The target was DXC23_02185, a UPF0102 family protein from Eubacteriales, possibly represented here by a single domain. Its site comprised a helix face, a strand and neighbouring loops, and the binder was an antibody Fv.

Target sequence: MKLFTTKQTGDIGEKYTERYLRKNGYKILERNYRRKCGEIDIIAQKGEYIIFTEVKTRAENFWARPYEAVDRRKIARIMKTAAMYIAEKHLDAYFRFDVSEVFTDTQSGKVVDINYIENAFEGDSYESI

Starting heavy and light chains: VH: EVKLVESGGDLVKPGGSLKLSCAASGFTNDFGVMSWVRQTPDKRLEWVATIGAFGDVAYYPDSVKGRFTISRDNAKNTLYLQMSSLKSEDTAMYYCARRGKSKYESDWYWGQGTTVTVSS VL: DIELTQSPSSLTVTAGEKVTMSCKSSQSLLAKNNNYNPLTWYQQKPGQPPKLLIYWASTRHSGVPDRFTGSGSGRDFTLTISSVQAEDLAVYYCQNRFIEHATFGAGTKLELK

Predicted starting complex, target first:
């Protein structure tokens, strides 16, 4: 078996987050939307909302650890990248920033749980446009 | 409103088999870690099995490992416990429990239970 | 595996009294490098399933009255009820939240005079 890298661990987290989103009525619009200012792991739509989701994958041996907020620098990059997407697509919609915490078993590397946080942070990035 | 409803509890003889079900409804998401927990006649609570949110991993204490199998059907929002080689020590009220979710909470919801009696 | 020892096994008190009950772990529950304790308190009233009170040792579940306070870290944990009311008649259980070995204490039964 191949050794799991940080990138491969992130890829499994994104795959399971997409499964979660589709099951919960979201339509996936983009994966790994990247610009020089940053990247957004998943862009999805539900109703009148466009959702920008950051995926965080962690190995655990406990259930339900406390949520760890995305750092301010990462938030700023996500906001700037989202503003570029909004401008490119000429969007006039409601926007939401979510975090998907994906937990893997330390021994097997398999996904054990997901903690999907709606409205994990708010910002004024689209106001800067 | 969240709801967990267990079923399939019965009187069985030692060495027998039984399959329990737990129907989940009212949760805001379709995935959550689920467990079986039993309460023996002396009111002791014992963890029996846990299954990951996507069904890819399962965990058991030594007391039931190899005899019990937890599984789930996420399309039906249903949890199962297949029990075999039942012993008198397995007599209990069996509860289904499911992790809820929120940004800063670690919620668990419990069903009303189903009774398994193992007796000759 | 982790043993949780609850004491006392039962308490009989008058309404309005403060009560304190203990849950002691055979091993530290302080999560490595994360500064939290995956310890949970449940309340079970007669004829009902267990109900979540406290998680992460000290965080009150939504809707739980302020009179319930969880405290402690590592190996020693306490549930305190600042002014016991009639509806608090129950058995109280602690549980560790390890993925592979989630165990319960034997419970503390609270009765009113």
């Amino acid at each position: 078996m191949k050794l799991f890298t940080t990138k491969q661990t992130g890829d499994i987290g994104e795959k399971y987050t997409e499964r979660y989103l589709r099951k919960n009525g979201y339509k996936i619009l983009e994966r790994n939307y990247r610009r020089k200012c940053g990247e957004i792991d998943i862009i999805a739509q539900k109703g009148e909302y466009i959702i920008f989701t950051e995926v965080k994958t962690r190995a655990e041996n406990f259930w339900a650890r406390p949520y760890e907020a995305v750092d301010r620098r990462k938030i700023a990059r996500i906001m700037k990248t989202a503003a570029m997407y909004i401008a490119e697509k000429h969007l006039d919609a409601y926007f939401r920033f979510d975090v998907s915490e994906v937990f893997t078993d330390t021994q097997s590397g398999k996904v054990v749980d997901i903690n999907y946080i709606e409205n994990a942070f708010e910002g004024d990035s689209y106001e800067s446009i | 409103e969240v709801k967990l409803v267990e079923s399939g509890g019965d009187l069985v003889k030692p060495g027998g088999s039984l399959k329990l079900s737990c129907a989940a409804s009212g949760f805001t998401n379709d995935f959550g870690v689920m467990s079986w927990v039993r309460q023996t006649p002396d009111k002791r609570l014992e963890w029996v099995a846990t299954i990951g949110a996507f069904g890819d991993v399962a965990y058991y204490p030594d007391s039931v490992k190899g005899r019990f199998t937890i599984s789930r059907d996420n399309a039906k929002n249903t949890l199962y416990l297949q029990m075999s080689s039942l012993k008198s020590e397995d007599t209990a009220m069996y509860y289904c429990a499911r992790r809820g979710k929120s940004k800063y909470e670690s919620d668990w919801y419990w069903g009303q239970g189903t009774t398994v009696t193992v007796s000759s | 595996d982790i043993e949780l020892t609850q004491s006392p096994s039962s308490l009989t008190v008058t309404a309005g009294e403060k009560v304190t009950m203990s849950c002691k772990s055979s091993q530290s529950l302080l999560a490595k490098n994360n500064n939290y304790n995956p310890l949970t308190w449940y309340q079970q009233k007669p004829g009902q399933p267990p109900k979540l009170l406290i998680y992460w040792a000290s965080t009150r579940h939504s809707g739980v009255p302020d009179r319930f306070t969880g405290s402690g870290s590592g190996r020693d944990f306490t549930l305190t009820i600042s002014s016991v009311q009639a509806e608090d008649l129950a058995v109280y259980y602690c549980q560790n939240r390890f993925i592979e070995h989630a165990t319960f204490g034997a419970g503390t039964k609270l009765e009113l005079k």

Every structure and outcome here came from computation, with nothing measured at the bench. Numbering runs sequentially along each chain rather than following an antibody convention.

Initially, heavy CDR1 and CDR2 covered the target helix around Tyr16, Arg19, Tyr20 and Lys23. Heavy Ala53 hydrogen-bonded backbone to backbone with target strand residue Val112, and heavy Arg99 formed a salt bridge with target Asp113. The light chain held the target loop from Asn61 to Pro66. Each mutant was built on, and compared with, the best design so far, the incumbent.

The first mutant combined heavy Phe31 to Leu, light Tyr36 to Lys and light Arg97 to Trp, and predicted binding was essentially unchanged. Leu31 lost the ring's contacts with target Tyr20 and Lys23, Lys36 let go of target Arg65 and Pro66, and Trp97 stayed against target Trp63 without the backbone hydrogen bond. New bonds from heavy Lys101 to target Asp113 and Ile114 may have compensated. The starting design remained the incumbent.

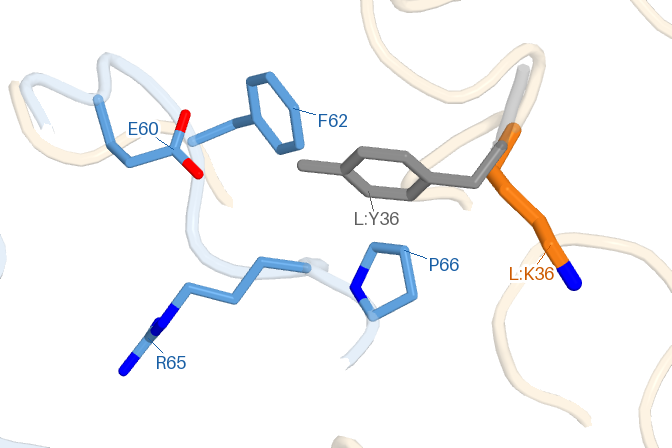
Light Tyr36 to Lys near target Phe62, Arg65 and Pro66, with the old side chain gray, the new one orange and target residues blue. Throughout, dashed lines are the polar contacts of just the one model drawn; the description keeps to bonds found in a majority of the models.

Heavy Asp56 to Tyr, Lys103 to Arg and Tyr104 to Met together scored far below the incumbent and were dropped. The pose shifted. Tyr56 lay against target Tyr16 and hydrogen-bonded to Arg19, but heavy Phe54 lost its hold on that arginine. In CDR3, Arg103 traded target Ile117 for target Phe103, and Met104 failed to keep the contact with target Tyr67. The damage could not be assigned to any one substitution.

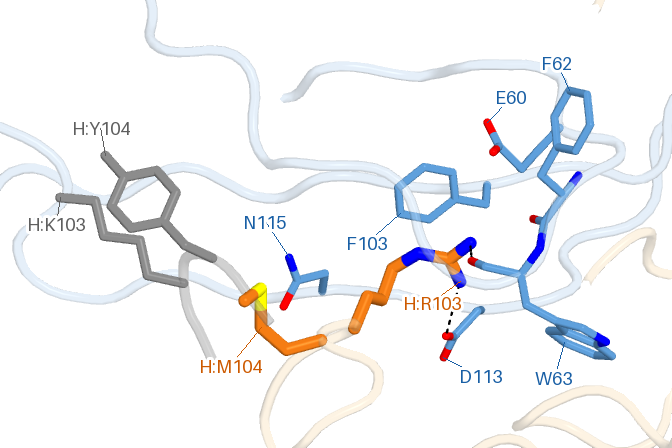
Heavy Lys103 to Arg and Tyr104 to Met, with the old binder laid onto the new pose, near target Phe62, Trp63, Phe103 and Asn115.

With heavy Thr50 to Asn, heavy Tyr59 to His and light Arg97 to Leu, the predicted effect was neutral, and the incumbent stood. Asn50 still touched target Trp63, and His59 preserved the hydrogen bond to target Asp105. Leu97 kept the backbone bond to Trp63, which needs no particular side chain, but no longer rested against that residue. Heavy Arg99 moved in on Trp63, while heavy Asp56 lost its bond to target Tyr16.

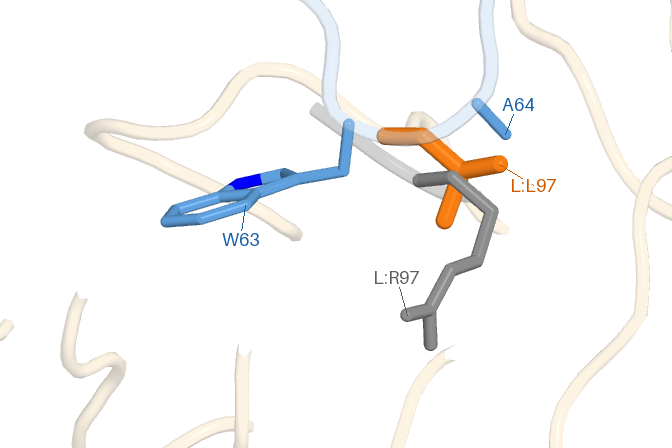
Light Arg97 to Leu beside target Trp63 and Ala64.

Heavy Asn29 to Asp, Asp30 to Tyr and Asp56 to Asn also left predicted binding about level and were not kept. Positions 29 and 30 still met target Tyr20 and Lys23, and Tyr30 added a backbone hydrogen bond to target Asn24. Asn56 retained the bond to target Tyr16, which evidently needed no negative charge, and its backbone bonded to target Lys110. The extra hydrogen bonds brought no net gain.

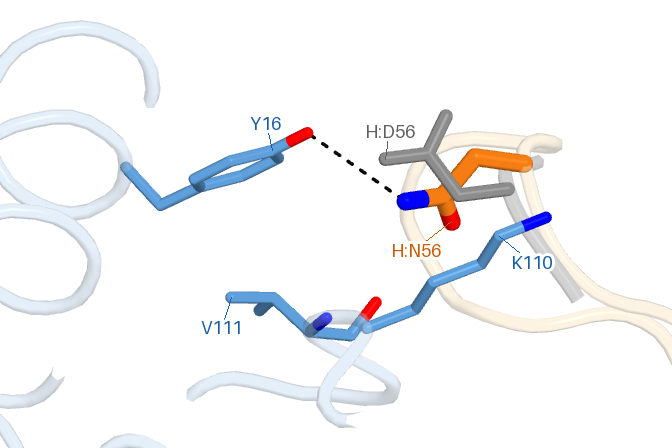
Heavy Asp56 to Asn near target Tyr16, Lys110 and Val111.

Light Leu29 to Ile made no appreciable difference to the calculation and was set aside. Both isomers merely grazed target Phe62, so the different branching had little to act on.

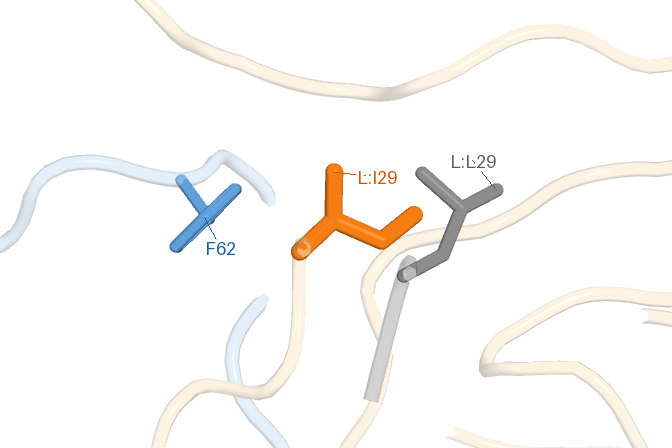
Light Leu29 to Ile near target Phe62.

Light Trp56 to Phe scored alongside the incumbent, which stayed. The smaller ring still covered target Ala64, Arg65 and Pro66 but, lacking the indole NH, could not hydrogen-bond to the Ala64 backbone. That suggested this CDR2 position mainly supplied a flat surface for the loop.

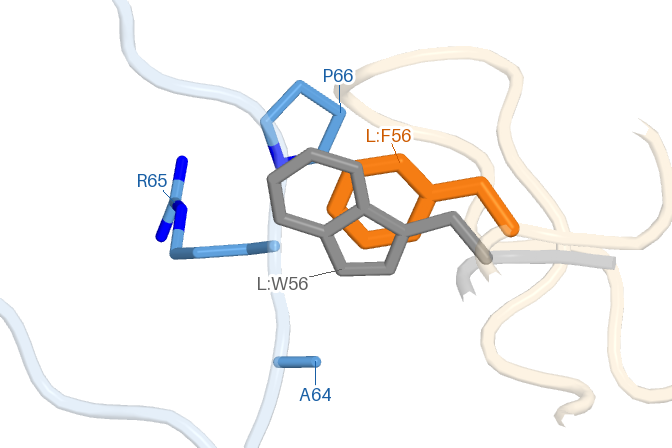
Light Trp56 to Phe against target Ala64, Arg65 and Pro66.

The combination of heavy Phe31 to Arg, heavy Ser106 to Thr and light Ala31 to Gly was predicted to diminish binding and was discarded. Arg31 gave up the contacts with target Tyr20 and Lys23 and put a positive charge near that lysine. Thr106 only brushed target Ala64, and Gly31 lost target Phe62. Since the Leu31 mutant had shed the same helix contacts without a net penalty, repulsion was a plausible culprit, though the other substitutions could have contributed.

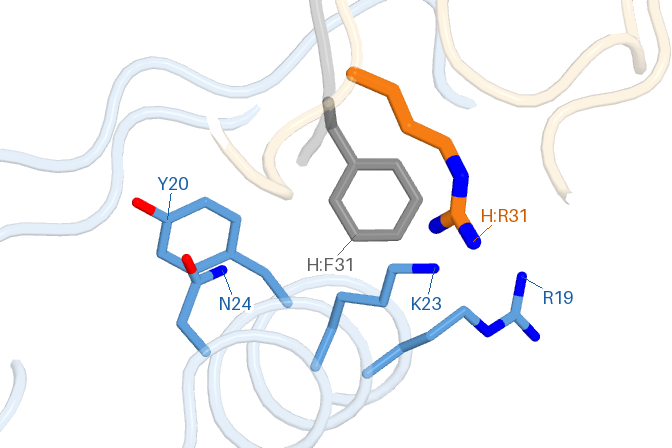
Heavy Phe31 to Arg near target Arg19, Tyr20, Lys23 and Asn24.

Light Arg97 to Tyr, on its own, improved predicted binding and became the incumbent. The CDR3 tyrosine lay against target Trp63, although the backbone hydrogen bond was gone. Heavy Arg99 gained contact with Trp63 and a bond to its backbone, while heavy Thr50 withdrew. A neutral ring probably suited the indole better than a second arginine near heavy Arg99 did. The mutants carrying Trp or Leu here had shown no gain, so either tyrosine fitted particularly well or their accompanying substitutions had masked a benefit.

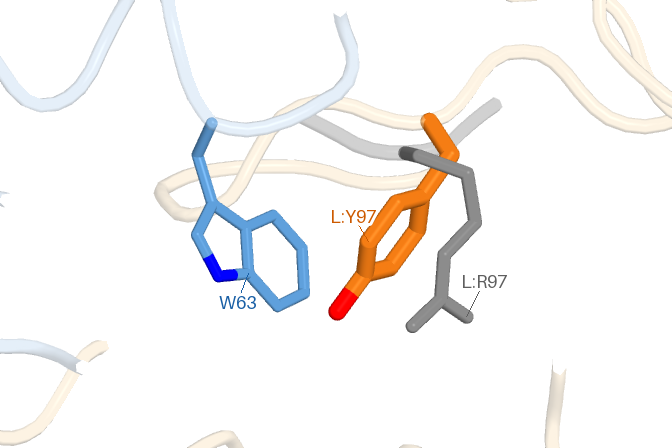
Light Arg97 to Tyr against target Trp63.

On that background, heavy Asp30 to Pro, Asp56 to Glu and Lys103 to Gly had a positive predicted effect, and all three were carried forward. Pro30 stayed against target Lys23, surrendering a salt bridge that Asp30 had made in the incumbent. Glu56, one methylene longer than aspartate, kept the hydrogen bond to target Tyr16, leaned on its ring and formed a salt bridge with target Arg19. Gly103 exchanged contact with target Ile117 for a backbone hydrogen bond to Asn115. The glutamate's reach and the glycine's flexibility were both reasonable explanations, but neither was tested alone.

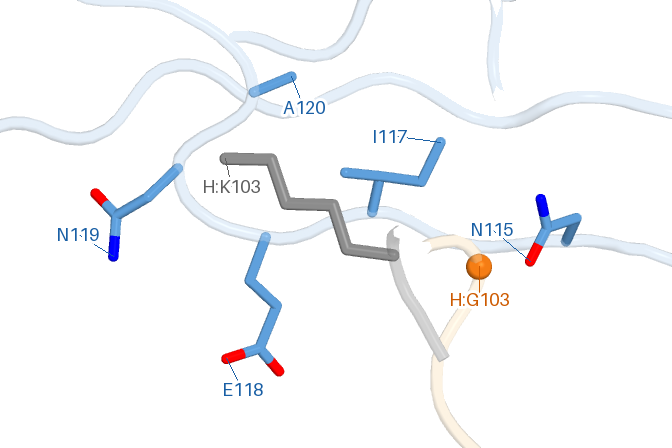
Heavy Lys103 to Gly near target Asn115 and Ile117.

Heavy Tyr104 to Asn, light Lys32 to Pro and light Glu100 to Asn left predicted binding much as it was, and were not adopted. Asn104 lost target Ile117 but stayed against Tyr67 and bonded to its backbone. Pro32 picked up target Phe62, and Asn100 removed a negative charge near target Asp105. These apparent gains may simply have offset the loss of the tyrosine ring.

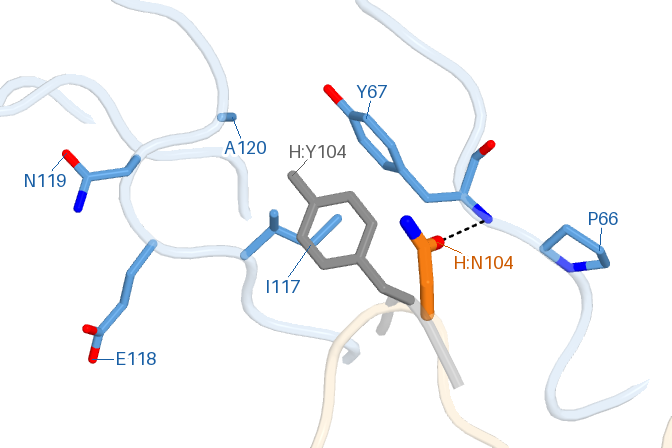
Heavy Tyr104 to Asn near target Pro66, Tyr67 and Ile117.

The calculation was indifferent to heavy Asn29 to Ser, light Phe98 to Tyr and light Glu100 to Asn, so the incumbent held. Ser29 remained against target Tyr20 and added a hydrogen bond to Asn24, while Tyr98 loosened the contact with target Asn61. Again, removing the like charge near target Asp105 gave no visible benefit.

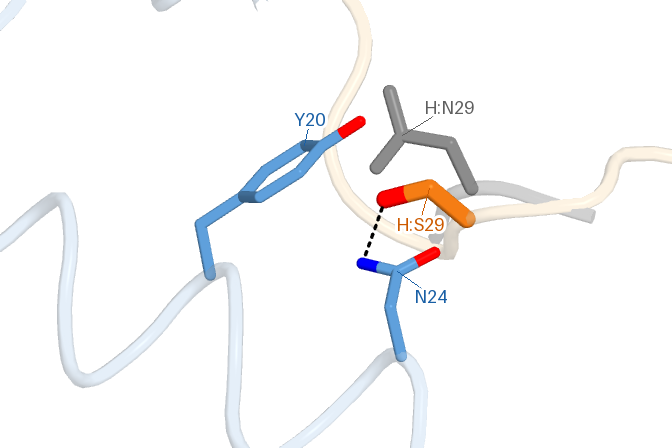
Heavy Asn29 to Ser beside target Tyr20 and Asn24.

Taken alone, light Phe98 to Tyr was neither favored nor disfavored, and was not retained. The tyrosine only skimmed target Asn61 and Phe62, and its hydroxyl found no steady target partner. Light Glu100 gained a hydrogen bond to Asn61, perhaps covering the loss.

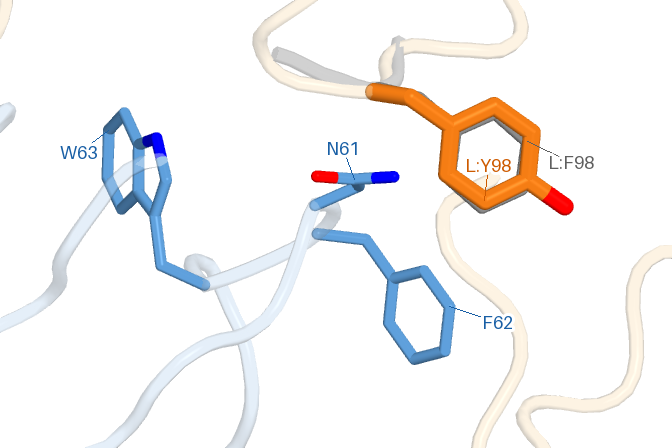
Light Phe98 to Tyr near target Asn61, Phe62 and Trp63.

Heavy Ala53 to Arg, heavy Arg99 to Phe and light Asn34 to Thr sharply reduced predicted binding and were rejected. The complex could not be modelled with confidence, so only the old contacts offered clues. Ala53 had bonded to the backbone of target Val112, where a long side chain might not fit. Arg99 had touched target Trp63 and paired with Asp113, a salt bridge phenylalanine cannot make. Asn34 had met target Arg65 and hydrogen-bonded to Glu68. Disturbing any of these could have been responsible.

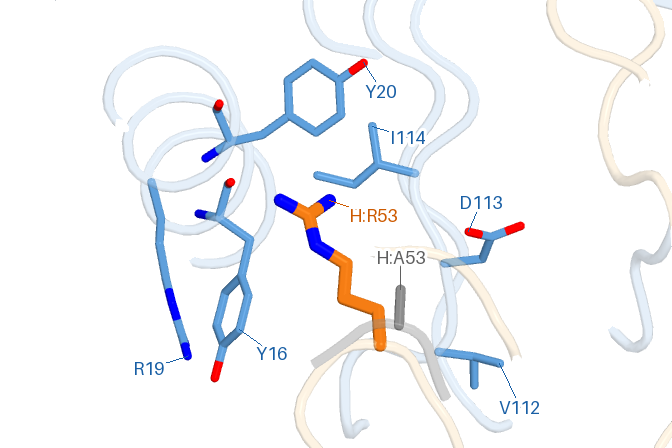
Heavy Ala53 to Arg, laid onto the earlier design's pose, near target Tyr16, Val112, Asp113 and Ile114.

Heavy Asn29 to Ser by itself scored about level with the incumbent and did not replace it. The serine gave up target Tyr20 for a hydrogen bond to Asn24, apparently an even trade.

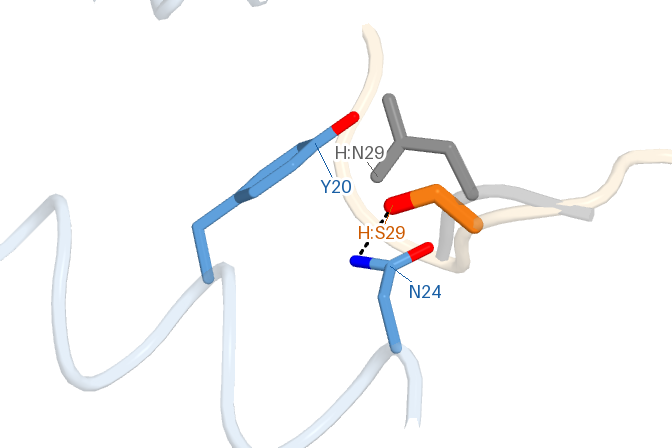
Heavy Asn29 to Ser near target Tyr20 and Asn24.

The best design therefore carried light Arg97 to Tyr with heavy Asp30 to Pro, Asp56 to Glu and Lys103 to Gly. It scored far above the start, with a confidently predicted interface.

Final heavy and light chains: VH: EVKLVESGGDLVKPGGSLKLSCAASGFTNPFGVMSWVRQTPDKRLEWVATIGAFGEVAYYPDSVKGRFTISRDNAKNTLYLQMSSLKSEDTAMYYCARRGKSGYESDWYWGQGTTVTVSS VL: DIELTQSPSSLTVTAGEKVTMSCKSSQSLLAKNNNYNPLTWYQQKPGQPPKLLIYWASTRHSGVPDRFTGSGSGRDFTLTISSVQAEDLAVYYCQNYFIEHATFGAGTKLELK

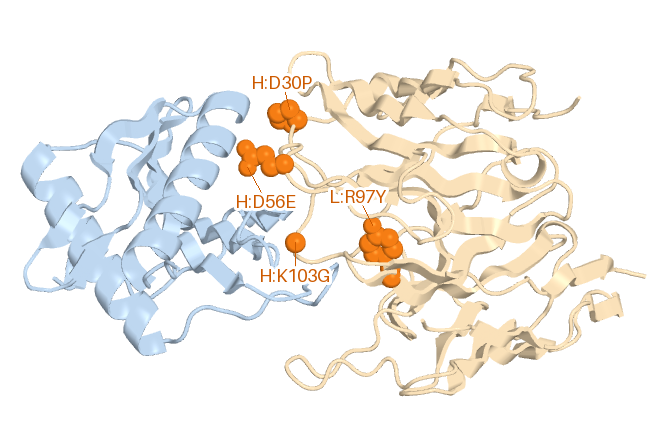
The whole final complex, with the target pale blue, the binder pale orange and side chains differing from the start as orange spheres.

Overall, the predictions favored a binder that surrounded target Trp63, with tyrosine at light 97 the only isolated gain. On the helix, the preferred design placed phenylalanines at heavy 31 and 54 and a glutamate at heavy 56 that reached both Tyr16 and Arg19, the last favored as a set with heavy Pro30 and Gly103. Along the strand it kept a small residue at heavy 53 against Val112 and an arginine at heavy 99 for Asp113. Either Trp or Phe at light 56 served the loop from Ala64 to Pro66, while conservative changes at heavy 29, light 29 and light 98 offered little. Judging from the combined mutants, the calculations argued against a positive charge beside target Lys23, against crowding or uncharging the contacts at Val112 and Asp113, and against remodelling heavy 56, 103 and 104 together with long or bulky side chains.